Interviewer: What is the target?

Designer: It is the single-stranded DNA-binding protein of Faecalibaculum rodentium, or possibly one domain of it.

Interviewer: The target sequence is MLNVFCISGTVINKPELTVMPYDIKQCEITIAVKRPYANAQGIYEDDLITLETWRGLADIASLIAPGTRINATGRVDARINEKRPTERPQYAFVTTRLDIVS

The starting design, a 93-residue minibinder, is GRQEELEEQFAQFAQYFQNAINELREYISQGDDEQAEAVAAAFSANAEEAAKAFMEQLEEQFGLSAEERDQFEFAMEAMMNEIDRVLFDFFNS

Computed backbone of the complex, before any changes:
């Protein structure tokens, strides 16, 4: 079964590491991905995509500075509100590989 | 055949993760934080080593191709990540 995303963008947040019991670590990175077309004012707007990293990759992600260009690969994870299971799932970009573009 | 046997053994092992997730969610829904944490602790202590031992077992029994190993490692990573996410949400609540 195929479930893969590949996205490139520029980091716009200061990624911060969150550590929970049992050494569970998470870091979110938000990247700006430029749209391939201009708006009515001739400006190429960005899509903001939040990437989710876990454990050792979260340590690496937490060290990335805003303004860094990255390539991210991972899977799209669908998350369902158990209280309202018929509503549209929330989607997370669970990142398994990060490459710094320089 | 070989492929069916391989997938069946992986599915039996994957039930180990699914049982842990189901138990955790059940205790959380009941407000039984003590039991939820007990499941969390037991799984956290044992899951990574059990996964490694199982993958070694598959390799020994079937002689996995590089593609087969990548496929099963990808699936294993996804399952362990689901546990991490459920635990993260529990502790972060």
């Amino acid at each position: 079964m195929l479930n893969v995303f590949c996205i490139s963008g520029t980091v716009i947040n200061k990624p911060e590491l969150t550590v929970m019991p049992y050494d569970i670590k998470q870091c979110e990175i938000t990247i700006a991905v430029k749209r391939p077309y201009a708006n009515a004012q001739g400006i190429y707007e960005d899509d903001l995509i939040t990437l989710e990293t876990w454990r050792g990759l979260a340590d690496i992600a937490s060290l990335i500075a805003p303004g860094t260009r990255i390539n991210a690969t991972g899977r799209v994870d669908a998350r369902i509100n158990e209280k309202r299971p018929t509503e549209r799932p929330q989607y997370a970009f669970v990142t398994t590989r990060l490459d710094i573009v320089s | 055949g070989r492929q069916e046997e391989l997938e069946e053994q992986f599915a039996q092992f994957a039930q180990y993760f699914q049982n842990a997730i189901n138990e955790l969610r059940e205790y959380i829904s009941q407000g039984d934080d003590e039991q939820a944490e007990a499941v969390a602790a037991a799984f956290s202590a044992n899951a990574e080593e059990a996964a490694k031992a199982f993958m070694e077992q598959l390799e020994e029994q079937f002689g996995l191709s590089a593609e087969e190993r990548d496929q099963f490692e990808f699936a294993m990573e996804a399952m362990m990540n689901e546990i991490d996410r459920v635990l993260f949400d529990f502790f972060n609540s």

Where do they meet?

Designer: The binder's second and third helices lie against a surface of strands and loops. On the target, one part includes M20, P21, Y22 and I24, and another holds W54 and the positively charged R55 and R75. Every structure and outcome here comes from computation, with no affinity measured.

Interviewer: What happens with N81D?

Designer: The binder's N81, on helix 3, packs against the target's W54 and hydrogen-bonds to R75. The mutant is a poorer predicted binder, so the parent sequence stays. No reliable pose emerges. Aspartate lacks asparagine's hydrogen-bond donor and is costlier to bury, which may matter beside a tryptophan.

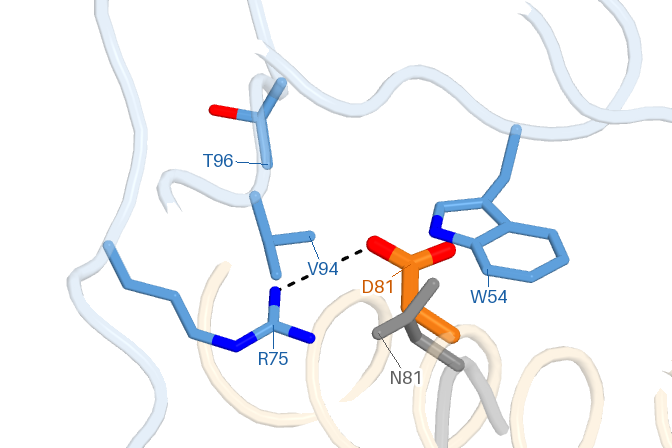
N81D near target W54, R75, V94 and T96, with the old side chain gray, the new one orange and target residues blue. These views use one predicted model apiece and draw its polar contacts as dashes; the discussion ignores those that don't recur across predictions.

Interviewer: And F74D together with A78N?

Designer: Both are on helix 3, where F74 grazes the target's N3 and A78 rests against its R75. This is a better predicted binder and becomes the parent sequence. D74 forms a salt bridge with target R97, and N78 still packs on R75. Elsewhere, binder A40 meets target Y22, binder E77 meets target T96, and binder E48 pairs with target R55. This mutant alone cannot tell us which edit helps.

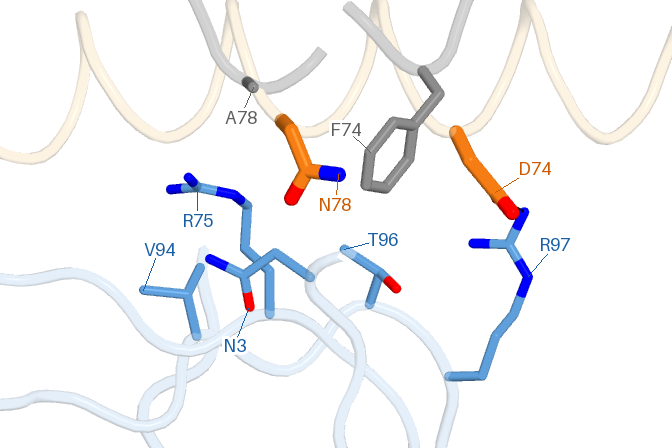
F74D and A78N with target N3, R75, V94, T96 and R97.

Interviewer: What about N78E?

Designer: N78 lies against the target's R75. Glutamate there makes a poorer predicted binder, and we keep asparagine. E78 does form a salt bridge with R75, but binder E48 and D74 lose theirs to target R55 and R97. The new pairing may shift the binder at the expense of the others.

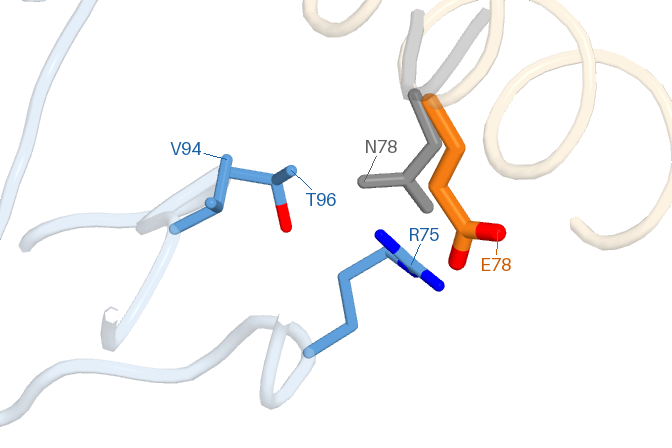
N78E with target R75, V94 and T96.

Interviewer: How do F88L and F91L fare together?

Designer: On helix 3, F88 sits among the target's T18, M20, I24, Q26 and W54, while F91 covers M20, P21, Y22 and I24. The mutant is a far poorer predicted binder and is dropped. Its placement on the target is uncertain. Leucine is still hydrophobic, but probably cannot fill the space of these broad, flat rings. The loss cannot be assigned to either edit alone.

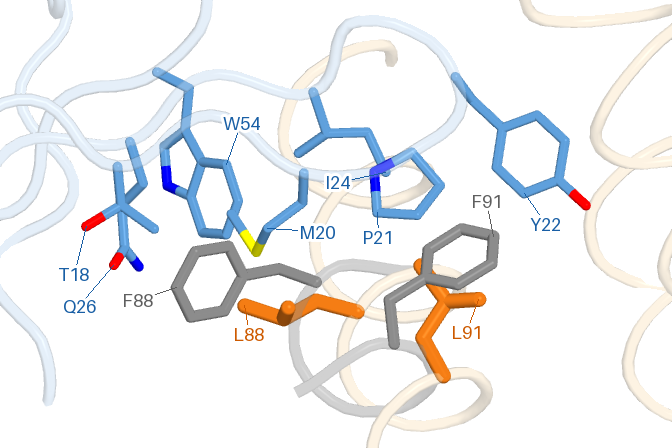
F88L and F91L with target T18, M20, P21, Y22, I24, Q26 and W54.

Interviewer: What does E82Q do?

Designer: E82, on helix 3, has no lasting contact with the target. The edit gives a poorer predicted binder, so E82 stays. Q82 makes no lasting contact either, while binder E48 loses target R55 and binder F91 loses target I24. Nothing at the edited position explains this.

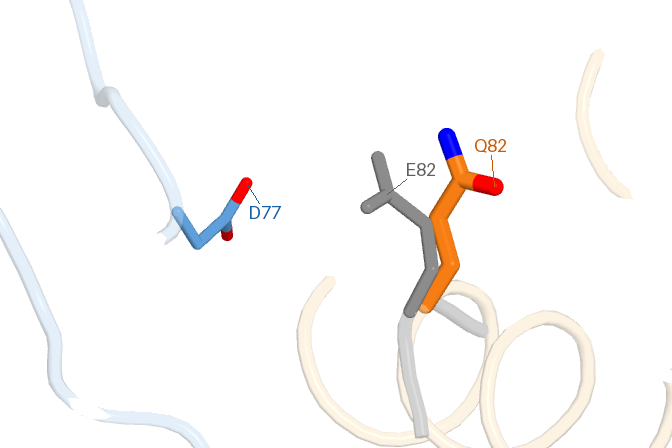
E82Q with target D77.

Interviewer: And L87W?

Designer: The binder's L87 packs against target I24. With tryptophan, it is a poorer predicted binder, and leucine remains. W87 reaches both Y22 and I24, and binder D84 also meets I24. However, binder A40 and F91 lose Y22, and F88 loses I24. The large ring seems to displace neighbours that already cover this patch.

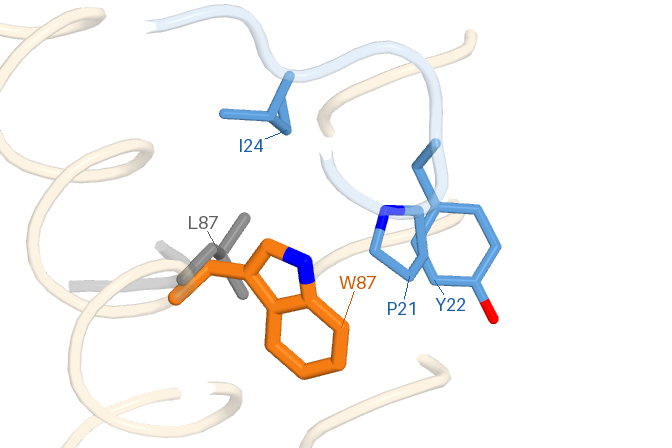
L87W with target P21, Y22 and I24.

Interviewer: What comes of R85L?

Designer: R85 packs on the target's W54 and R79 and forms a salt bridge with target D77, though it sits close to R79's like charge. The result is a poorer predicted binder, which we set aside. L85 keeps the packing but cannot pair with D77, and binder E48 loses target R55. Arginine's salt bridge apparently outweighs the nearby repulsion.

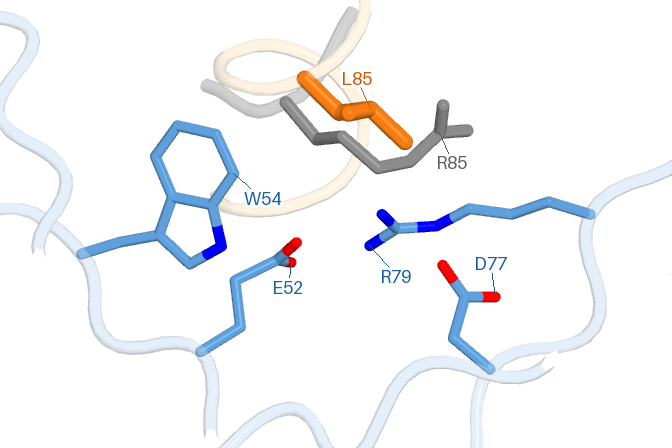
R85L with target E52, W54, D77 and R79.

Interviewer: How about N78L?

Designer: The parent's N78 contacts target R75. Leucine yields a poorer predicted binder, so asparagine stays. L78 touches the target's V94 and T96 as well as R75, but binder E48 loses its salt bridge to target R55. Glutamate loses that bridge too, so perhaps either bulkier side chain nudges the helices out of position.

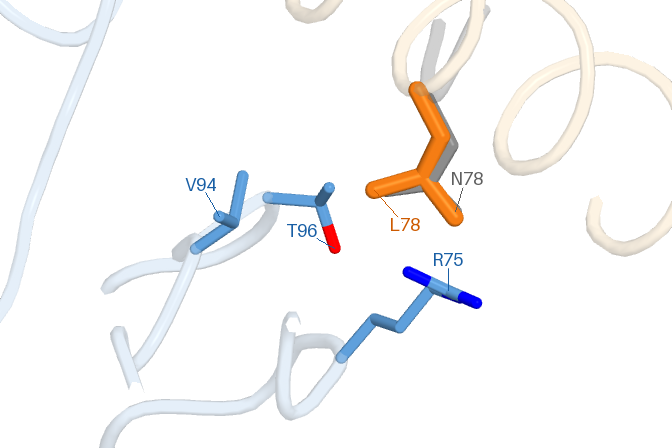
N78L with target R75, V94 and T96.

Interviewer: What happens with D74F?

Designer: Binder D74 has the salt bridge to target R97. Restoring phenylalanine produces a better predicted binder, which becomes the parent sequence. F74 now packs on the target's V4, G74 and R75, and that nonpolar contact seems worth more than the charge pair. This parent differs from the start only by A78N, so that edit is favorable on its own.

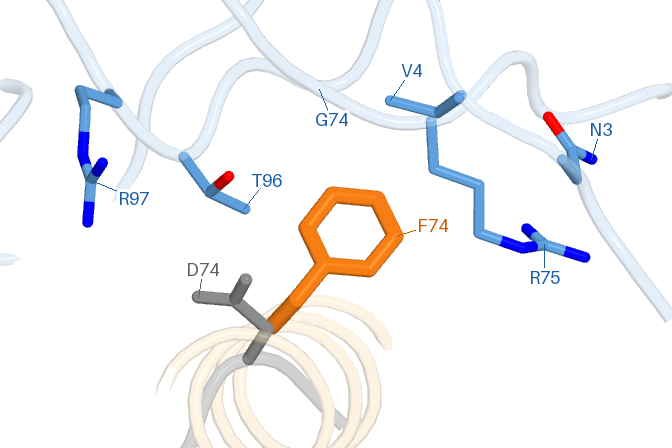
D74F with target N3, V4, G74, R75, T96 and R97.

Interviewer: And D84V?

Designer: D84, on helix 3, packs against the target's W54 and R55 and forms a salt bridge with R55. The mutant is a far better predicted binder, and we carry it forward. V84 keeps both packing contacts. Target R55 gains a salt bridge from binder E77 and a hydrogen bond from binder N81, while binder E37 meets target Y22. Valine probably suits the tryptophan and the arginine's hydrocarbon stem better than a partly buried charge does, leaving the arginine's tip to other partners.

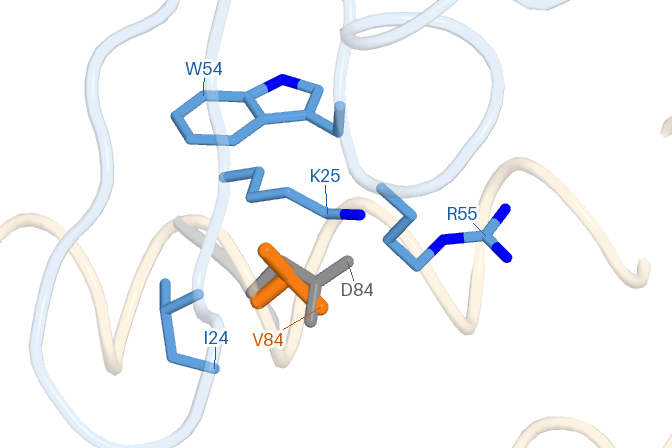
D84V with target I24, K25, W54 and R55.

Interviewer: What about M80V?

Designer: The binder's M80 lies along target R55. Here we get a poorer predicted binder, so methionine is retained. V80 still touches R55, and binder F91 picks up target I24, but binder F43 loses R55 and binder N81 loses target V94. A short, branched side chain may support this packing less well than flexible methionine.

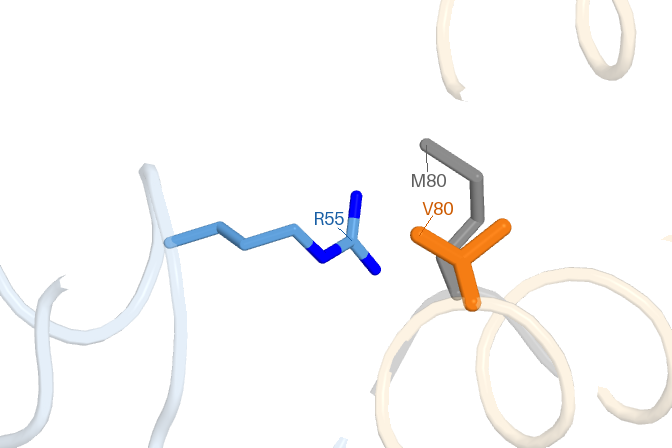
M80V with target R55.

Interviewer: How do A51E and N81D do as a pair?

Designer: A51, on helix 2, has no regular target contact. N81 now packs on the target's W54 and V94 and hydrogen-bonds to R55. Together the edits make a poorer predicted binder, and neither is kept. E51 only brushes R55, while D81 forms a salt bridge with it and keeps W54 but loses V94. Binder V84 gains target I24, but binder F43 and E48 lose R55. The added acids may compete with R55's existing partners. The result agrees with N81D's earlier showing, though A51E could contribute.

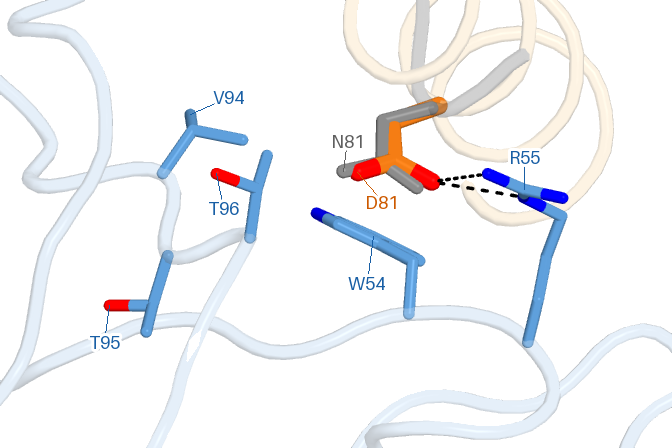
N81D with target W54, R55, V94, T95 and T96.

Interviewer: And D89E?

Designer: D89, on helix 3, makes no consistent contact with the target. The mutant is about as good a predicted binder as the parent sequence, which stays. E89 also remains out of contact, likely explaining the indifference. Binder E82 comes near the like-charged target D77, at no evident cost.

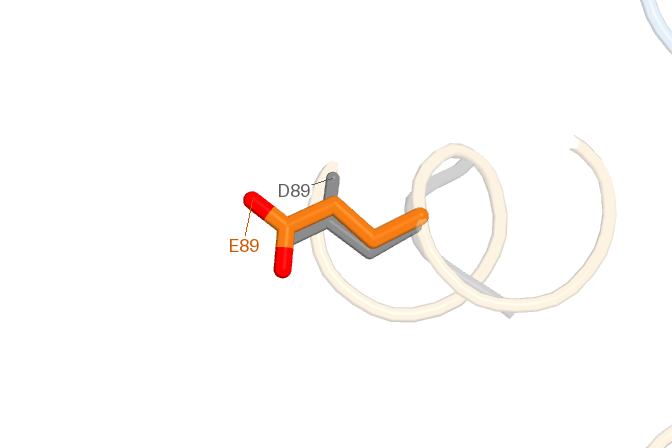
D89E, with no target residue close enough to be drawn.

Interviewer: What does E77I do?

Designer: The binder's E77 pairs with target R55 and packs on T96. Isoleucine leaves it a comparable predicted binder, and the parent sequence stands. I77 keeps T96 without the salt bridge, and binder F74 also reaches T96. Either the bridge adds little or the extra packing makes up for it.

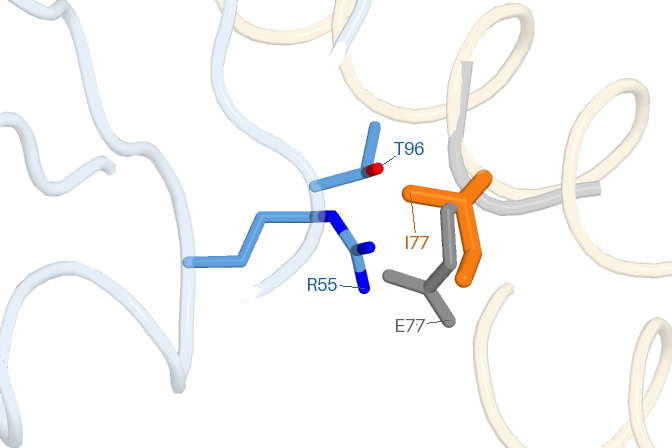
E77I with target R55 and T96.

Interviewer: And E77W?

Designer: This replaces the same glutamate, with its contacts to target R55 and T96. It is a poorer predicted binder and is not adopted. W77 packs on R55 but leaves T96, and binder F43 loses R55. Since isoleucine is tolerated without a charge, the likelier trouble is tryptophan's bulk.

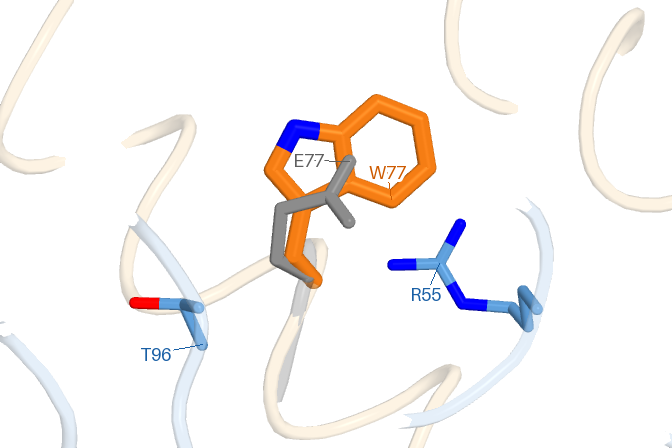
E77W with target R55 and T96.

Interviewer: What about A40L with F88Y?

Designer: A40, on helix 2, touches the target's Y22, and F88 nestles among T18, M20, I24, Q26 and W54. The pair gives a far poorer predicted binder, so both are discarded. L40 still meets Y22, but binder A41 loses it and binder S44 loses its hydrogen bond to Y22's backbone. Y88 no longer touches T18, and binder F43 loses target R55, although V84 and F91 gain target I24. Leucine may crowd the loop, or tyrosine's hydroxyl may fit badly; the two effects cannot be separated.

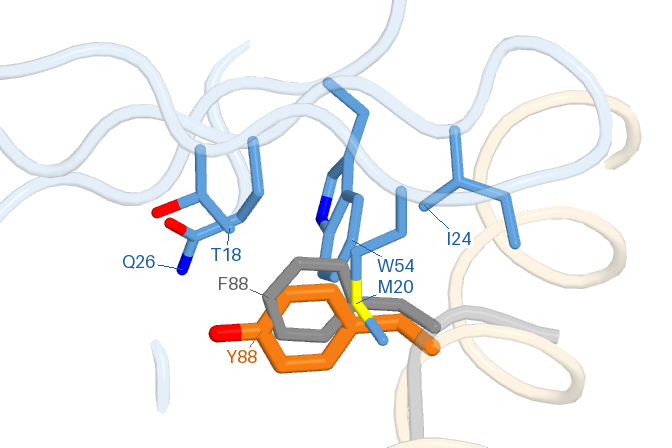
F88Y with target T18, M20, I24, Q26 and W54.

Interviewer: What happens with E37H?

Designer: E37, on helix 2, packs against target Y22 and hydrogen-bonds to it. The mutant is neither a better nor a poorer predicted binder to any clear degree, so glutamate stays. H37 makes both kinds of contact, suggesting that the negative charge is unnecessary.

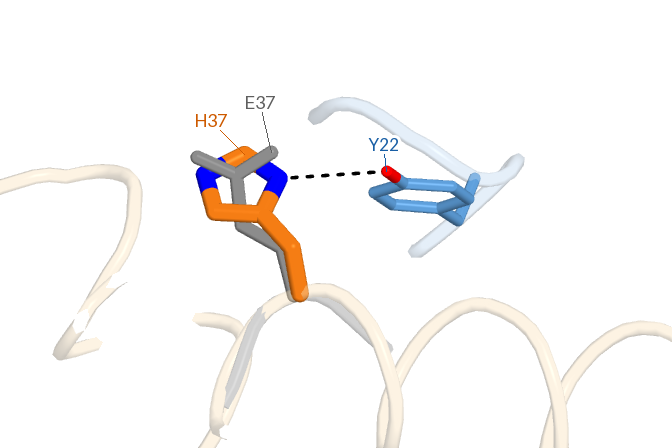
E37H with target Y22.

Interviewer: Which design is best overall?

Designer: The one carrying A78N and D84V, a far better predicted binder than the start, with a confidently modelled interface. Its sequence is GRQEELEEQFAQFAQYFQNAINELREYISQGDDEQAEAVAAAFSANAEEAAKAFMEQLEEQFGLSAEERDQFEFAMENMMNEIVRVLFDFFNS

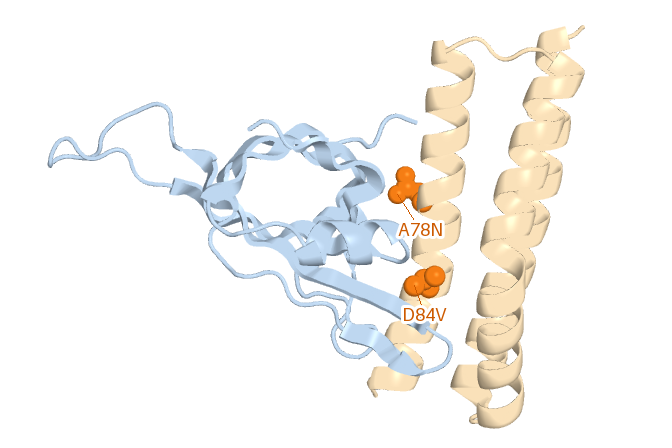
The final complex, with the target pale blue, the binder pale orange and side chains that differ from the start as orange spheres.

Interviewer: So what does this target want from a binder?

Designer: The predictions favor a close nonpolar fit along helix 3: valine at 84 against the target's W54 and R55, leucine at 87 against I24, and phenylalanine at 74 near V4. They also favor keeping F88 and F91 over the target's M20 region, though those are only changed in paired edits. Flexible M80 supports target R55, neutral asparagines suit binder positions 78 and 81, and R85 supplies a partner for target D77.

On helix 2, the favored design has small residues at 40, 41 and 44 around target Y22, with F43 and E48 meeting R55. There is latitude for histidine at binder position 37, isoleucine at 77 and glutamate at 89, while E82 is best left alone despite its lack of contact.

The predictions discourage tryptophan at 77 or 87, shrinking both F88 and F91, and combining A40L with F88Y. They also discourage acids at 78, 81 or 84, however inviting the target's arginines look. A new salt bridge or added packing can cost more in neighbouring contacts than it gains.